# Mutating an antibody against a bacterial DUF721 protein

A glycine, the only amino acid without a side chain, sits in a loop amid the long, positively charged arginines and lysines of our target, a bacterial DUF721 domain-containing protein. An antibody Fv was modeled against this loop and the neighboring helices, then mutated step by step. All structures and effects on binding here are computed estimates, untested by experiment.

Target sequence: MHRRWMMPETIRGEMRPLGYLIELWASSLGIRKRLLEWRACCLWKEVVGEAIARHATAVGVQEGVLVVRVQSAPWRNELFFMKSDIVDKVNRKVGRKVIKDIRFIQ

Starting antibody: VH: EVKLEESGGGLVQPGGSMKLSCVASGFSFSYYQINWVRQSPEKGLEWVAEIVNVDGIPVTYYAESVKGRFTISSDKSKRSVYLQMNNLRAEDTGIYFCSLNKEGFLYWGQGTLVTVSS VL: QAVVTQESALTTSPGETVTLTCRSSTGAVDSWEYANWVQEKPDHLFTGLIGGFSEGLPGVPARFSGSLIGDKAALTITGAQTDDEAIYFCALLSLDGIVFGGGTKLTVL

This is the structural model for those sequences.
Amino acid sequence: MHRRWMMPETIRGEMRPLGYLIELWASSLGIRKRLLEWRACCLWKEVVGEAIARHATAVGVQEGVLVVRVQSAPWRNELFFMKSDIVDKVNRKVGRKVIKDIRFIQ
Amino acid sequence: EVKLEESGGGLVQPGGSMKLSCVASGFSFSYYQINWVRQSPEKGLEWVAEIVNVDGIPVTYYAESVKGRFTISSDKSKRSVYLQMNNLRAEDTGIYFCSLNKEGFLYWGQGTLVTVSS
Amino acid sequence: QAVVTQESALTTSPGETVTLTCRSSTGAVDSWEYANWVQEKPDHLFTGLIGGFSEGLPGVPARFSGSLIGDKAALTITGAQTDDEAIYFCALLSLDGIVFGGGTKLTVL
């Protein structure tokens, strides 16, 4: 089963993808922000390392909140105490403060 | 290791055009944030424009004072960033710097002087 | 848009500790705007000193450190030297561009 894309065009069915991309293009101020958020999301594995990335996957950014799917409660508890450090490292590698918090989902 | 070198400044009349260049090295050209910043006695340091490249997708952003008149662009093969300045005004006079934002640290070139005078 | 405020001038002596501050009109520096510190020496020579998160660039003397003090960013020079006499700018990197302060002229007597 395909995961939800990091790109905005995931999915309320196939008729949606093109129209959604056109809306994002029309909002030029939003494109720069979304690309920086995309960069931040792609930095997850580099920031947390391979061991953590096996058990926790970044899936998107919503209003400055990095959304991370975590398979287990023990890993979710461990990562909770690392939030501030992870946010700082991601923002540093982006070069701007783009992420303000991390939300863990199942 | 980061090196930035500006060029292309000089004297130009109001309403004229000028193109500045910045040759940049010592960082990955797959992801970068490069800014033009100008300094004048009247306004101090003033941000002018930014180009952000994310895996080949360039996005530009401009200060309101230059929007519509200035265009920032890049050429990967020459490792260069450009500032095309059109419809120049006296208030555009200043020393123009190319500045790299690398992981939140600002690296600076030596600057190039632009004088807009009749 | 944001306004960044710095002390206009400070005077210190060799060997003393001096702290320069930077405040944003849009609130605490650590919210959405992170301070950078840049030194200007004669002939418009700009050198980055401190980036976000208080880290210095390689080759920057250890006497320079960045921190947050309350709602302000701070640059501390521990054991000032005569060649630290310069103008120091605070730069806040935000999603809406870069905002510079007016600069602090540091005199070392």
């Amino acid at each position: 089963m395909h995961r939800r894309w990091m790109m905005p065009e995931t999915i309320r069915g196939e008729m949606r993808p093109l129209g959604y991309l056109i809306e994002l293009w029309a909002s030029s101020l939003g494109i720069r922000k979304r690309l920086l958020e995309w960069r931040a999301c792609c930095l997850w594995k580099e920031v947390v390392g391979e061991a953590i990335a096996r058990h926790a996957t970044a899936v998107g950014v919503q209003e400055g909140v990095l959304v991370v799917r975590v398979q287990s409660a023990p890993w979710r508890n461990e990562l909770f105490f690392m939030k501030s450090d992870i946010v700082d490292k991601v923002n540093r590698k982006v070069g701007r403060k783009v992420i303000k918090d991390i939300r863990f989902i199942q | 290791e980061v090196k930035l070198e500006e060029s292309g400044g000089g004297l130009v009349q109001p309403g004229g055009s000028m193109k500045l260049s910045c040759v940049a090295s010592g960082f990955s050209f797959s992801y970068y944030q490069i800014n033009w910043v100008r300094q004048s006695p009247e306004k101090g340091l003033e941000w002018v424009a930014e180009i952000v490249n994310v895996d080949g997708i360039p996005v530009t952003y401009y200060a309101e004072s230059v929007k519509g008149r200035f265009t920032i662009s890049s050429d990967k093969s020459k490792r260069s960033v450009y500032l095309q300045m059109n419809n120049l005004r006296a208030e555009d006079t200043g020393i123009y710097f190319c500045s790299l934002n690398k992981e939140g640290f600002l690296y600076w070139g030596q600057g190039t002087l632009v004088t807009v005078s009749s | 848009q944001a306004v960044v405020t710095q002390e206009s001038a400070l005077t210190t002596s060799p060997g003393e500790t001096v702290t320069l501050t930077c405040r944003s009109s849009t609130g605490a520096v650590d919210s959405w705007e992170y301070a950078n510190w840049v030194q200007e020496k004669p002939d418009h020579l700009f050198t980055g000193l401190i980036g976000g998160f208080s880290e210095g660039l390689p080759g920057v003397p250890a006497r320079f450190s960045g921190s947050l003090i309350g709602d302000k960013a701070a640059l501390t020079i521990t054991g000032a030297q005569t060649d630290d006499e310069a103008i120091y700018f605070c730069a806040l990197l935000s999603l809406d561009g870069i905002v510079f302060g007016g600069g602090t002229k540091l005199t070392v007597l």

Antibody residues are marked HC (heavy chain) or LC (light chain) and numbered sequentially along each chain. Unmarked residues belong to the target.

## LC G52M

LC G52, in CDR-L2, had no consistent contact with the target. With methionine there, the antibody was predicted to be a far weaker binder than the starting design. The new residue lay against N91, G95, R96 and K97 and made a backbone hydrogen bond to K97, but fitting it in may have cost more than those contacts returned.

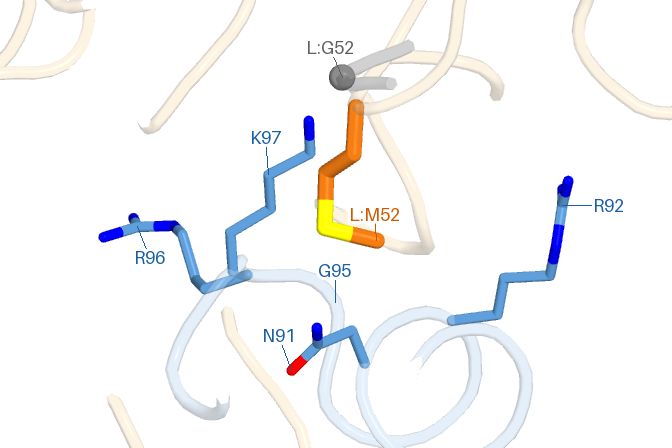
LC G52M near target N91, R92, G95, R96 and K97, with the old binder overlaid on the new pose, the old residue gray, the new one orange and the target blue. The close-ups each come from a single predicted structure, whose polar contacts are dashed; the text goes by what most predictions agree on, which may be fewer bonds.

## LC G52W

The same glycine became tryptophan. Predicted affinity fell sharply, and the complex could not be modeled reliably. Both mutations suggested little room for bulk here.

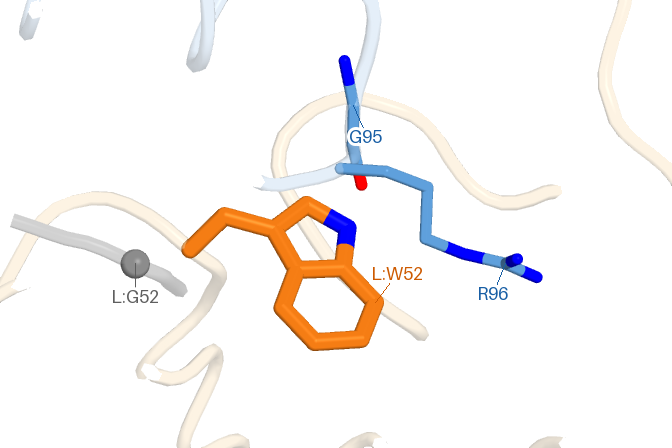
LC G52W, overlaid on the earlier design's pose, near target G95 and R96.

## HC V54L + HC N101T

HC V54, in CDR-H2, rested on L35, while HC N101, in CDR-H3, hydrogen-bonded to the G95 backbone. Replacing them with leucine and threonine produced a large loss in modeled binding. Leucine lay against W38 and R39, and threonine touched G95 without the hydrogen bond. That missing bond was a plausible cause, though either mutation could have contributed.

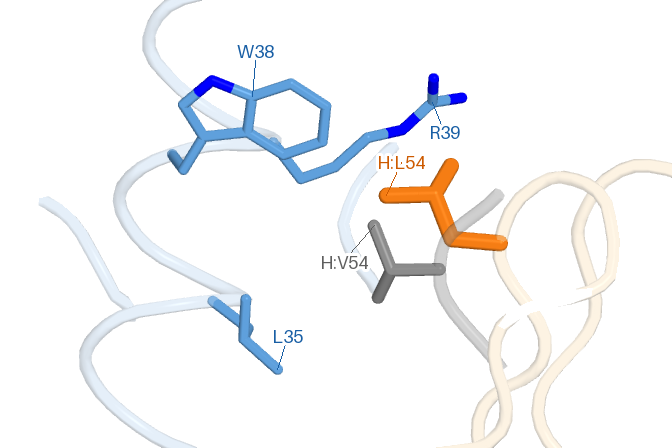
HC V54L with target L35, W38 and R39.

## HC E50D + LC G52K

HC E50, in CDR-H2, formed salt bridges with R32 and R96. It was shortened to aspartate while LC G52 became lysine. Computed binding was severely impaired. Aspartate kept both bridges and lysine added one to D88, so suspicion fell on a third large side chain at LC position 52, without clearing the aspartate.

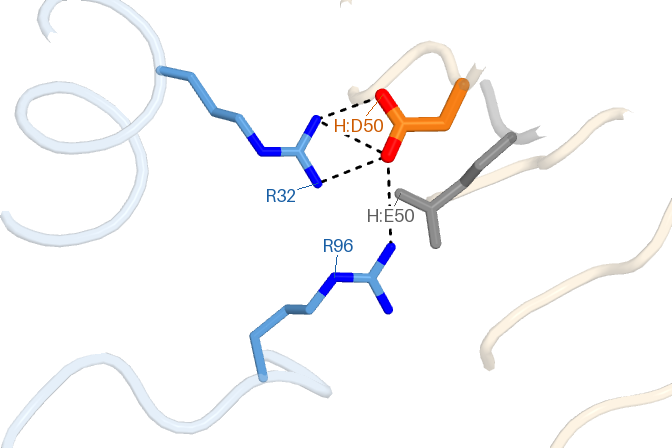
HC E50D with target R32 and R96.

## LC S31E

LC S31, in CDR-L1, only grazed K97 before becoming glutamate. The design was predicted to bind about as tightly as the start and was not kept. Glutamate found no lasting partner, which probably explained why its charge added nothing against this basic site.

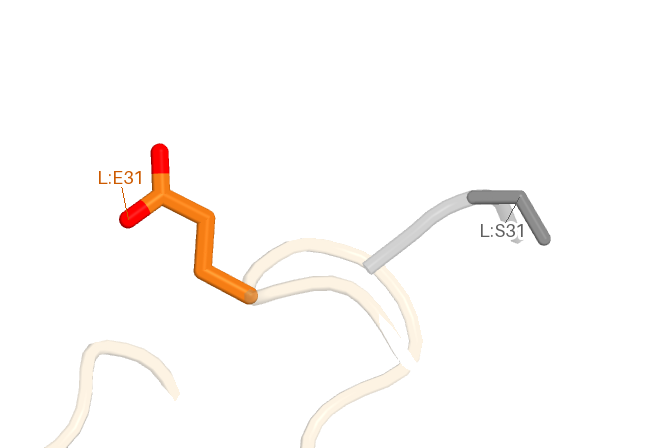
LC S31E, with the old binder overlaid on the new pose and no target residue close enough to draw.

## HC G104D + LC L95S

HC G104, in CDR-H3, lightly touched R92 and G95, and LC L95, in CDR-L3, made a backbone hydrogen bond to R32. With aspartate and serine in their places, the antibody was expected to be a much weaker binder. No dependable model of the complex emerged, so contacts could not explain the loss.

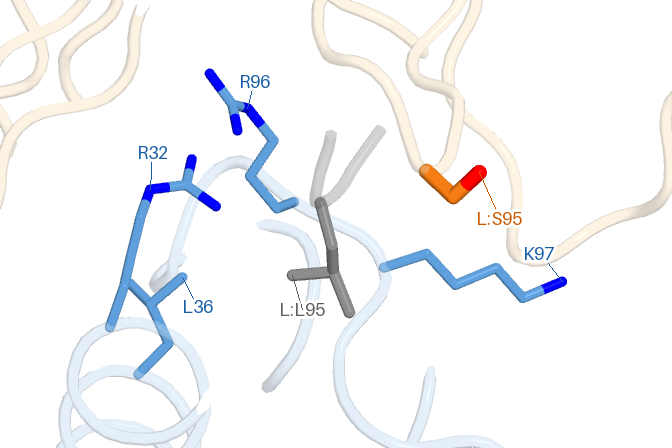
LC L95S, overlaid on the earlier design's pose, near target R32, L36, R96 and K97.

## HC F105K

HC F105, a CDR-H3 residue with no regular target contact, became lysine. Predicted affinity went up, making this the best design so far and the basis for the next mutations.

The lysine did not engage the target either. However, LC Y34 gained contact with N91 and a hydrogen bond to the R92 backbone, while LC F53 let go of N91. The benefit was probably indirect, through the way neighboring loops settled.

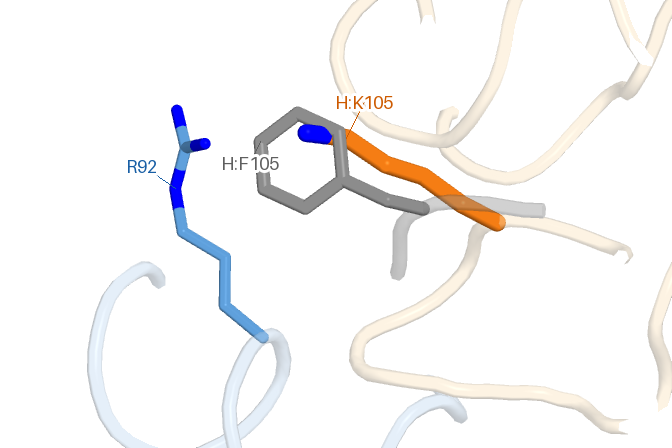
HC F105K with target R92.

## HC E50H

Histidine replaced HC E50, the partner of R32 and R96. The mutation produced a steep loss in predicted binding versus the best design so far. Histidine touched R32 but formed neither salt bridge, and a new bridge from LC D96 to R32 apparently could not compensate. A mostly neutral ring is a poor substitute for an acid between two arginines.

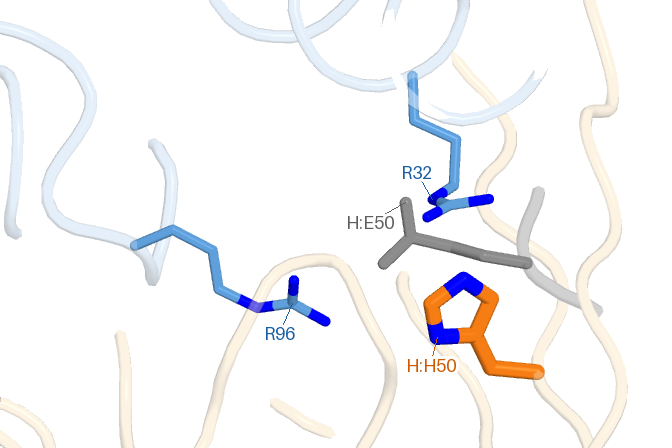
HC E50H with target R32 and R96.

## LC S31D + LC Y34D

LC Y34, in CDR-L1, lay across N91, G95, R96 and K97 and hydrogen-bonded to the backbones of N91 and R92. Both it and LC S31, now clear of the target, became aspartate. Modeled binding suffered. LC D34 touched only K97, which LC D31 merely brushed. Added charge seemed a poor trade for the ring's broad coverage.

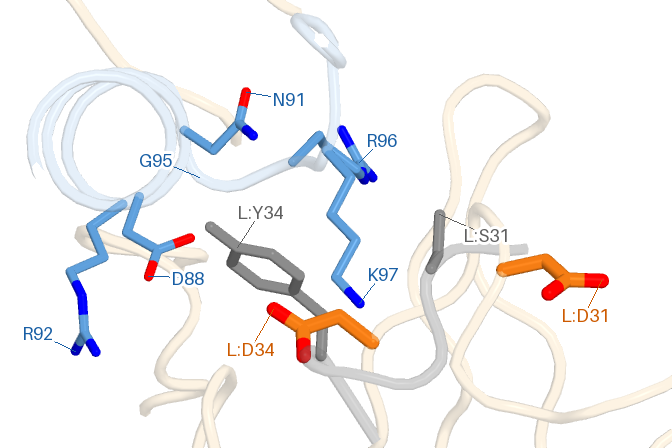
LC S31D + LC Y34D with target D88, N91, R92, G95, R96 and K97.

## HC Y31W + LC Y34L

HC Y31, in CDR-H1, pressed against R39 and V94 and hydrogen-bonded to the V94 backbone. It became tryptophan, while the loop-covering LC Y34 became leucine. The design was predicted to bind more loosely than the best so far. Tryptophan retained only R39, and leucine covered much of the loop but lost N91 and both hydrogen bonds. Either set of losses could have been responsible.

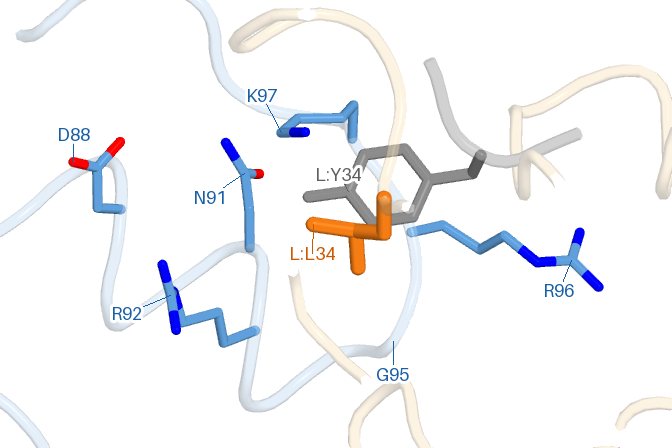
LC Y34L with target D88, N91, R92, G95, R96 and K97.

## HC I57E + HC G104N

HC I57, in CDR-H2, now just reached L35, and HC G104 skimmed R92 and G95. Changing them to glutamate and asparagine gave a weaker predicted binder. Glutamate stayed marginal, while asparagine hydrogen-bonded to the G95 backbone. That bond may have come at its neighbors' expense: LC Y34 lost its G95 contact and R92 hydrogen bond, and HC Y31 its packing against V94.

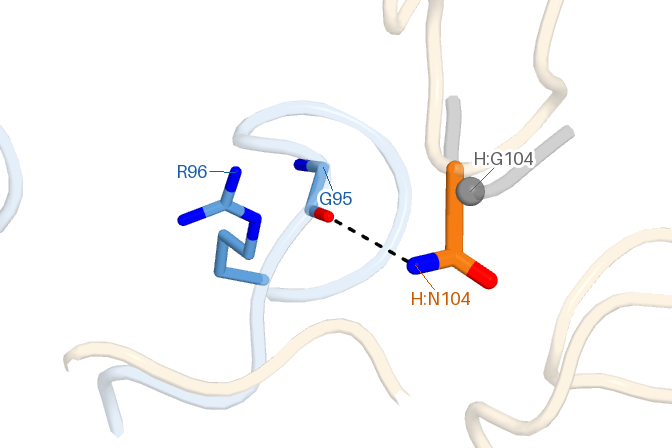
HC G104N with target G95 and R96.

## HC G104A + LC Y34F

HC G104, still at the edge of R92 and G95, became alanine, and LC Y34, spread over the target loop, became phenylalanine. Predicted affinity rose, and both mutations joined HC F105K in the best design so far.

Alanine nestled against G95. Phenylalanine gave up tyrosine's hydrogen bonds but covered N91, R92, G95, R96 and K97. Backbone hydrogen bonds appeared from LC D30 to K97 and LC G52 to R92, although LC F53 left D88 and R92. A closer fit around the loop seemed likely, but neither mutation was tested alone.

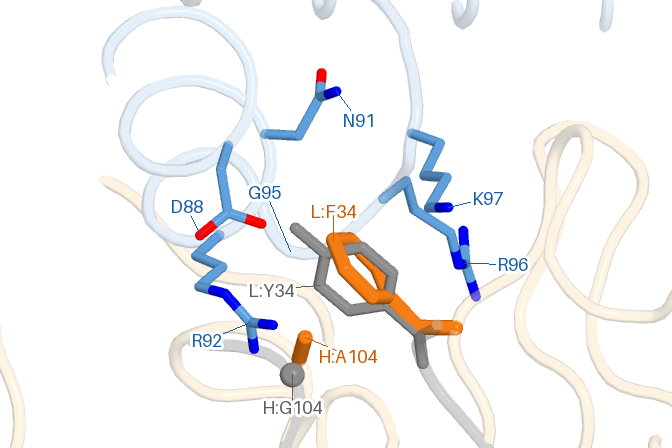
HC G104A + LC Y34F with target D88, N91, R92, G95, R96 and K97.

## LC E33Q + LC S94D

LC E33, in CDR-L1, grazed K97, and LC S94, in CDR-L3, made a backbone hydrogen bond to R96. Glutamine and aspartate there produced essentially no change in computed binding and were not kept. Glutamine lost touch with the target, while aspartate preserved the bond, as a main-chain interaction would allow. Gains and losses nearby may have canceled.

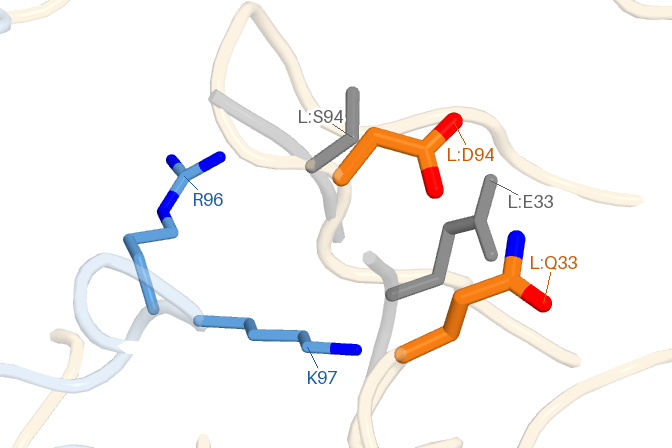
LC E33Q + LC S94D with target R96 and K97.

## HC Q33A + HC V54Q

HC Q33, in CDR-H1, hydrogen-bonded to the V94 backbone, and HC V54 now leaned on W38. They became alanine and glutamine. What followed was a large predicted loss. Glutamine reached W38 and R39, but alanine held nothing, the antibody shifted, and HC Y31 lost R39 and V94. HC Q33 may have helped hold this side of the interface in place.

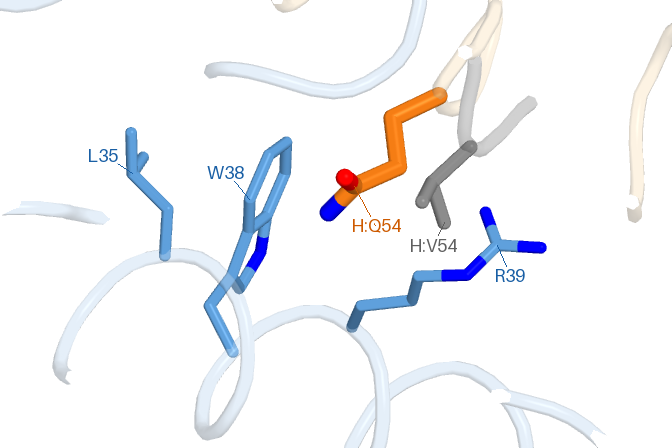
HC V54Q near target L35, W38 and R39, with the old binder overlaid on the new pose.

## HC Q33P

HC Q33, with its bond to V94, was next changed alone, to proline. The design was expected to bind less tightly than the best so far. Proline only brushed V94 and R96, and HC Y31 again lost V94 while finding other partners. This supported an anchoring role for the glutamine's amide.

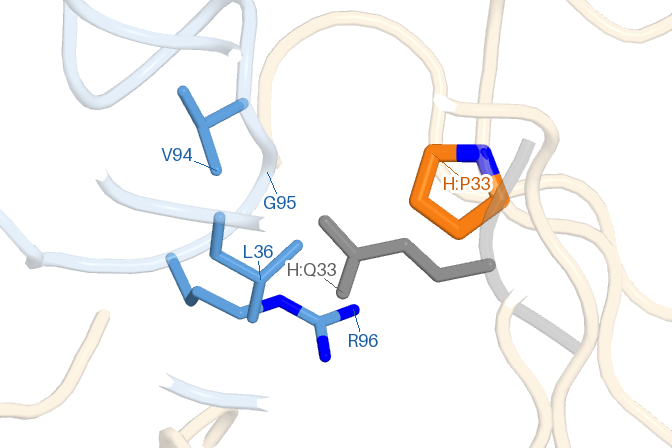
HC Q33P with target L36, V94, G95 and R96.

## LC F53H

LC F53, in CDR-L2, by now had only glancing contact with K97. With histidine there, the antibody was predicted to be an about equally good binder, and phenylalanine stayed. Histidine was just as peripheral, which probably explained the tolerance. A new salt bridge from LC D30 to K97 brought no evident benefit.

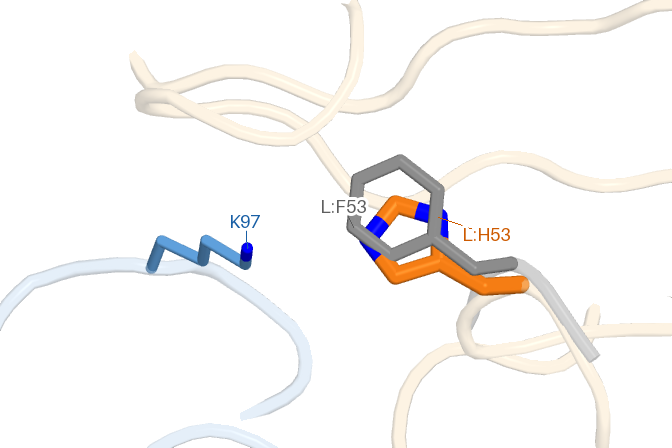
LC F53H with target K97.

## HC A104R + LC F34N

HC A104 sat against G95, and LC F34 spanned that glycine and its neighbors. They became arginine and asparagine. Predicted affinity dropped steeply. Arginine formed a salt bridge with D88 but brought its positive charge close to R92, while asparagine kept none of the ring's contacts. Repulsion and lost packing could both have mattered.

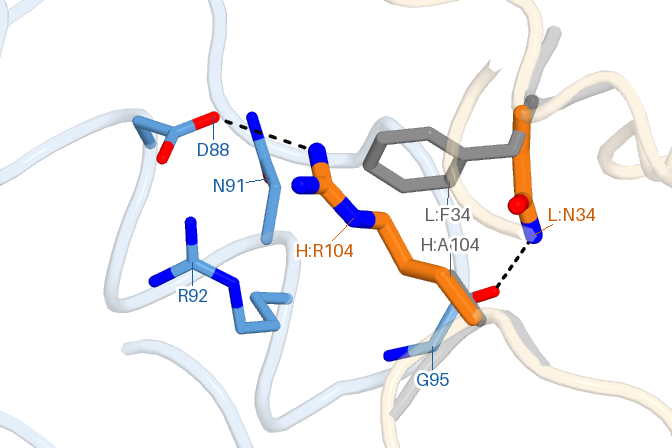
HC A104R + LC F34N near target D88, N91, R92 and G95, with the old binder overlaid on the new pose.

## HC N101W + LC F53Q

HC N101 touched G95 and hydrogen-bonded to its backbone, while LC F53 skimmed K97. Introducing tryptophan and glutamine produced a large loss in predicted binding, with no trustworthy placement on the target. Tryptophan may have been too bulky beside G95, but there were no reliable contacts to confirm this.

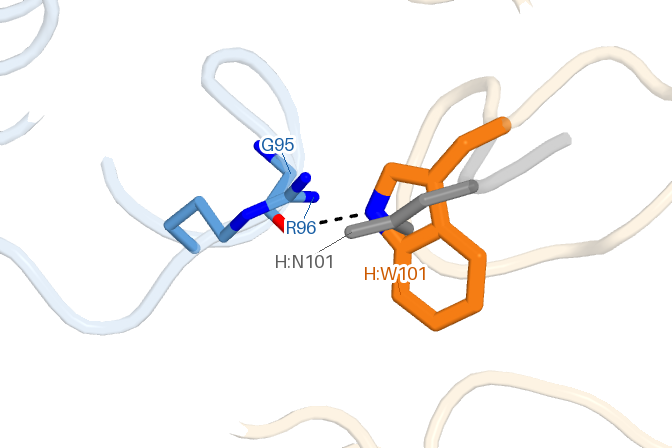
HC N101W, overlaid on the earlier design's pose, near target G95 and R96.

## HC G104A + HC F105K + LC Y34F

The best design overall carried these three mutations. It was predicted to bind far better than the start, with a confidently modeled interface.

Final antibody: VH: EVKLEESGGGLVQPGGSMKLSCVASGFSFSYYQINWVRQSPEKGLEWVAEIVNVDGIPVTYYAESVKGRFTISSDKSKRSVYLQMNNLRAEDTGIYFCSLNKEAKLYWGQGTLVTVSS VL: QAVVTQESALTTSPGETVTLTCRSSTGAVDSWEFANWVQEKPDHLFTGLIGGFSEGLPGVPARFSGSLIGDKAALTITGAQTDDEAIYFCALLSLDGIVFGGGTKLTVL

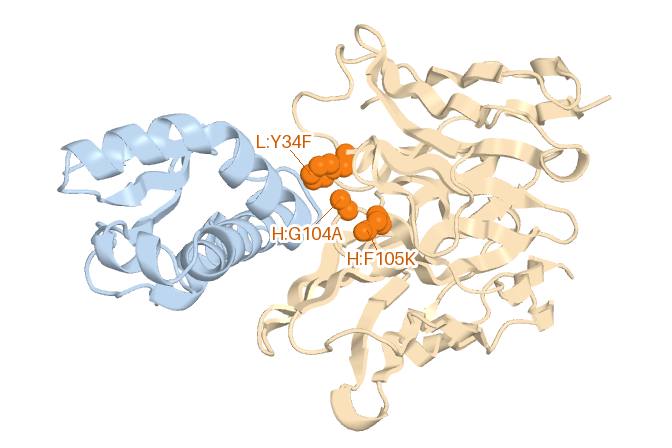
The whole final complex, with the target pale blue, the antibody pale orange and the side chains of HC G104A + HC F105K + LC Y34F as orange spheres.

## What this target wants

The predictions favored a close fit around G95, where the lack of a side chain leaves the target's backbone accessible. That meant amides at HC Q33 and HC N101 to hydrogen-bond to the V94 and G95 backbones, and tyrosine at HC position 31 against R39 and V94. An aromatic ring at LC position 34 and a small residue at HC position 104 completed the fit, with phenylalanine and alanine the best pair tried. Away from direct contact, lysine was favored over phenylalanine at HC position 105.

Negative charge was favored where it had definite partners, above all at HC E50 between R32 and R96. In the final model LC E55 also paired with R92, while HC V54, HC V59 and HC Y61 supplied nonpolar packing against the helical stretch from L29 to W38.

The predictions argued against bulk at LC G52, removing the acid at HC E50, or replacing either amide. Designs with larger polar residues at HC position 104 or no ring at LC position 34 also fared worse, though always alongside another mutation. Extra acids at the rim brought no predicted gain, even against a site this rich in arginine and lysine.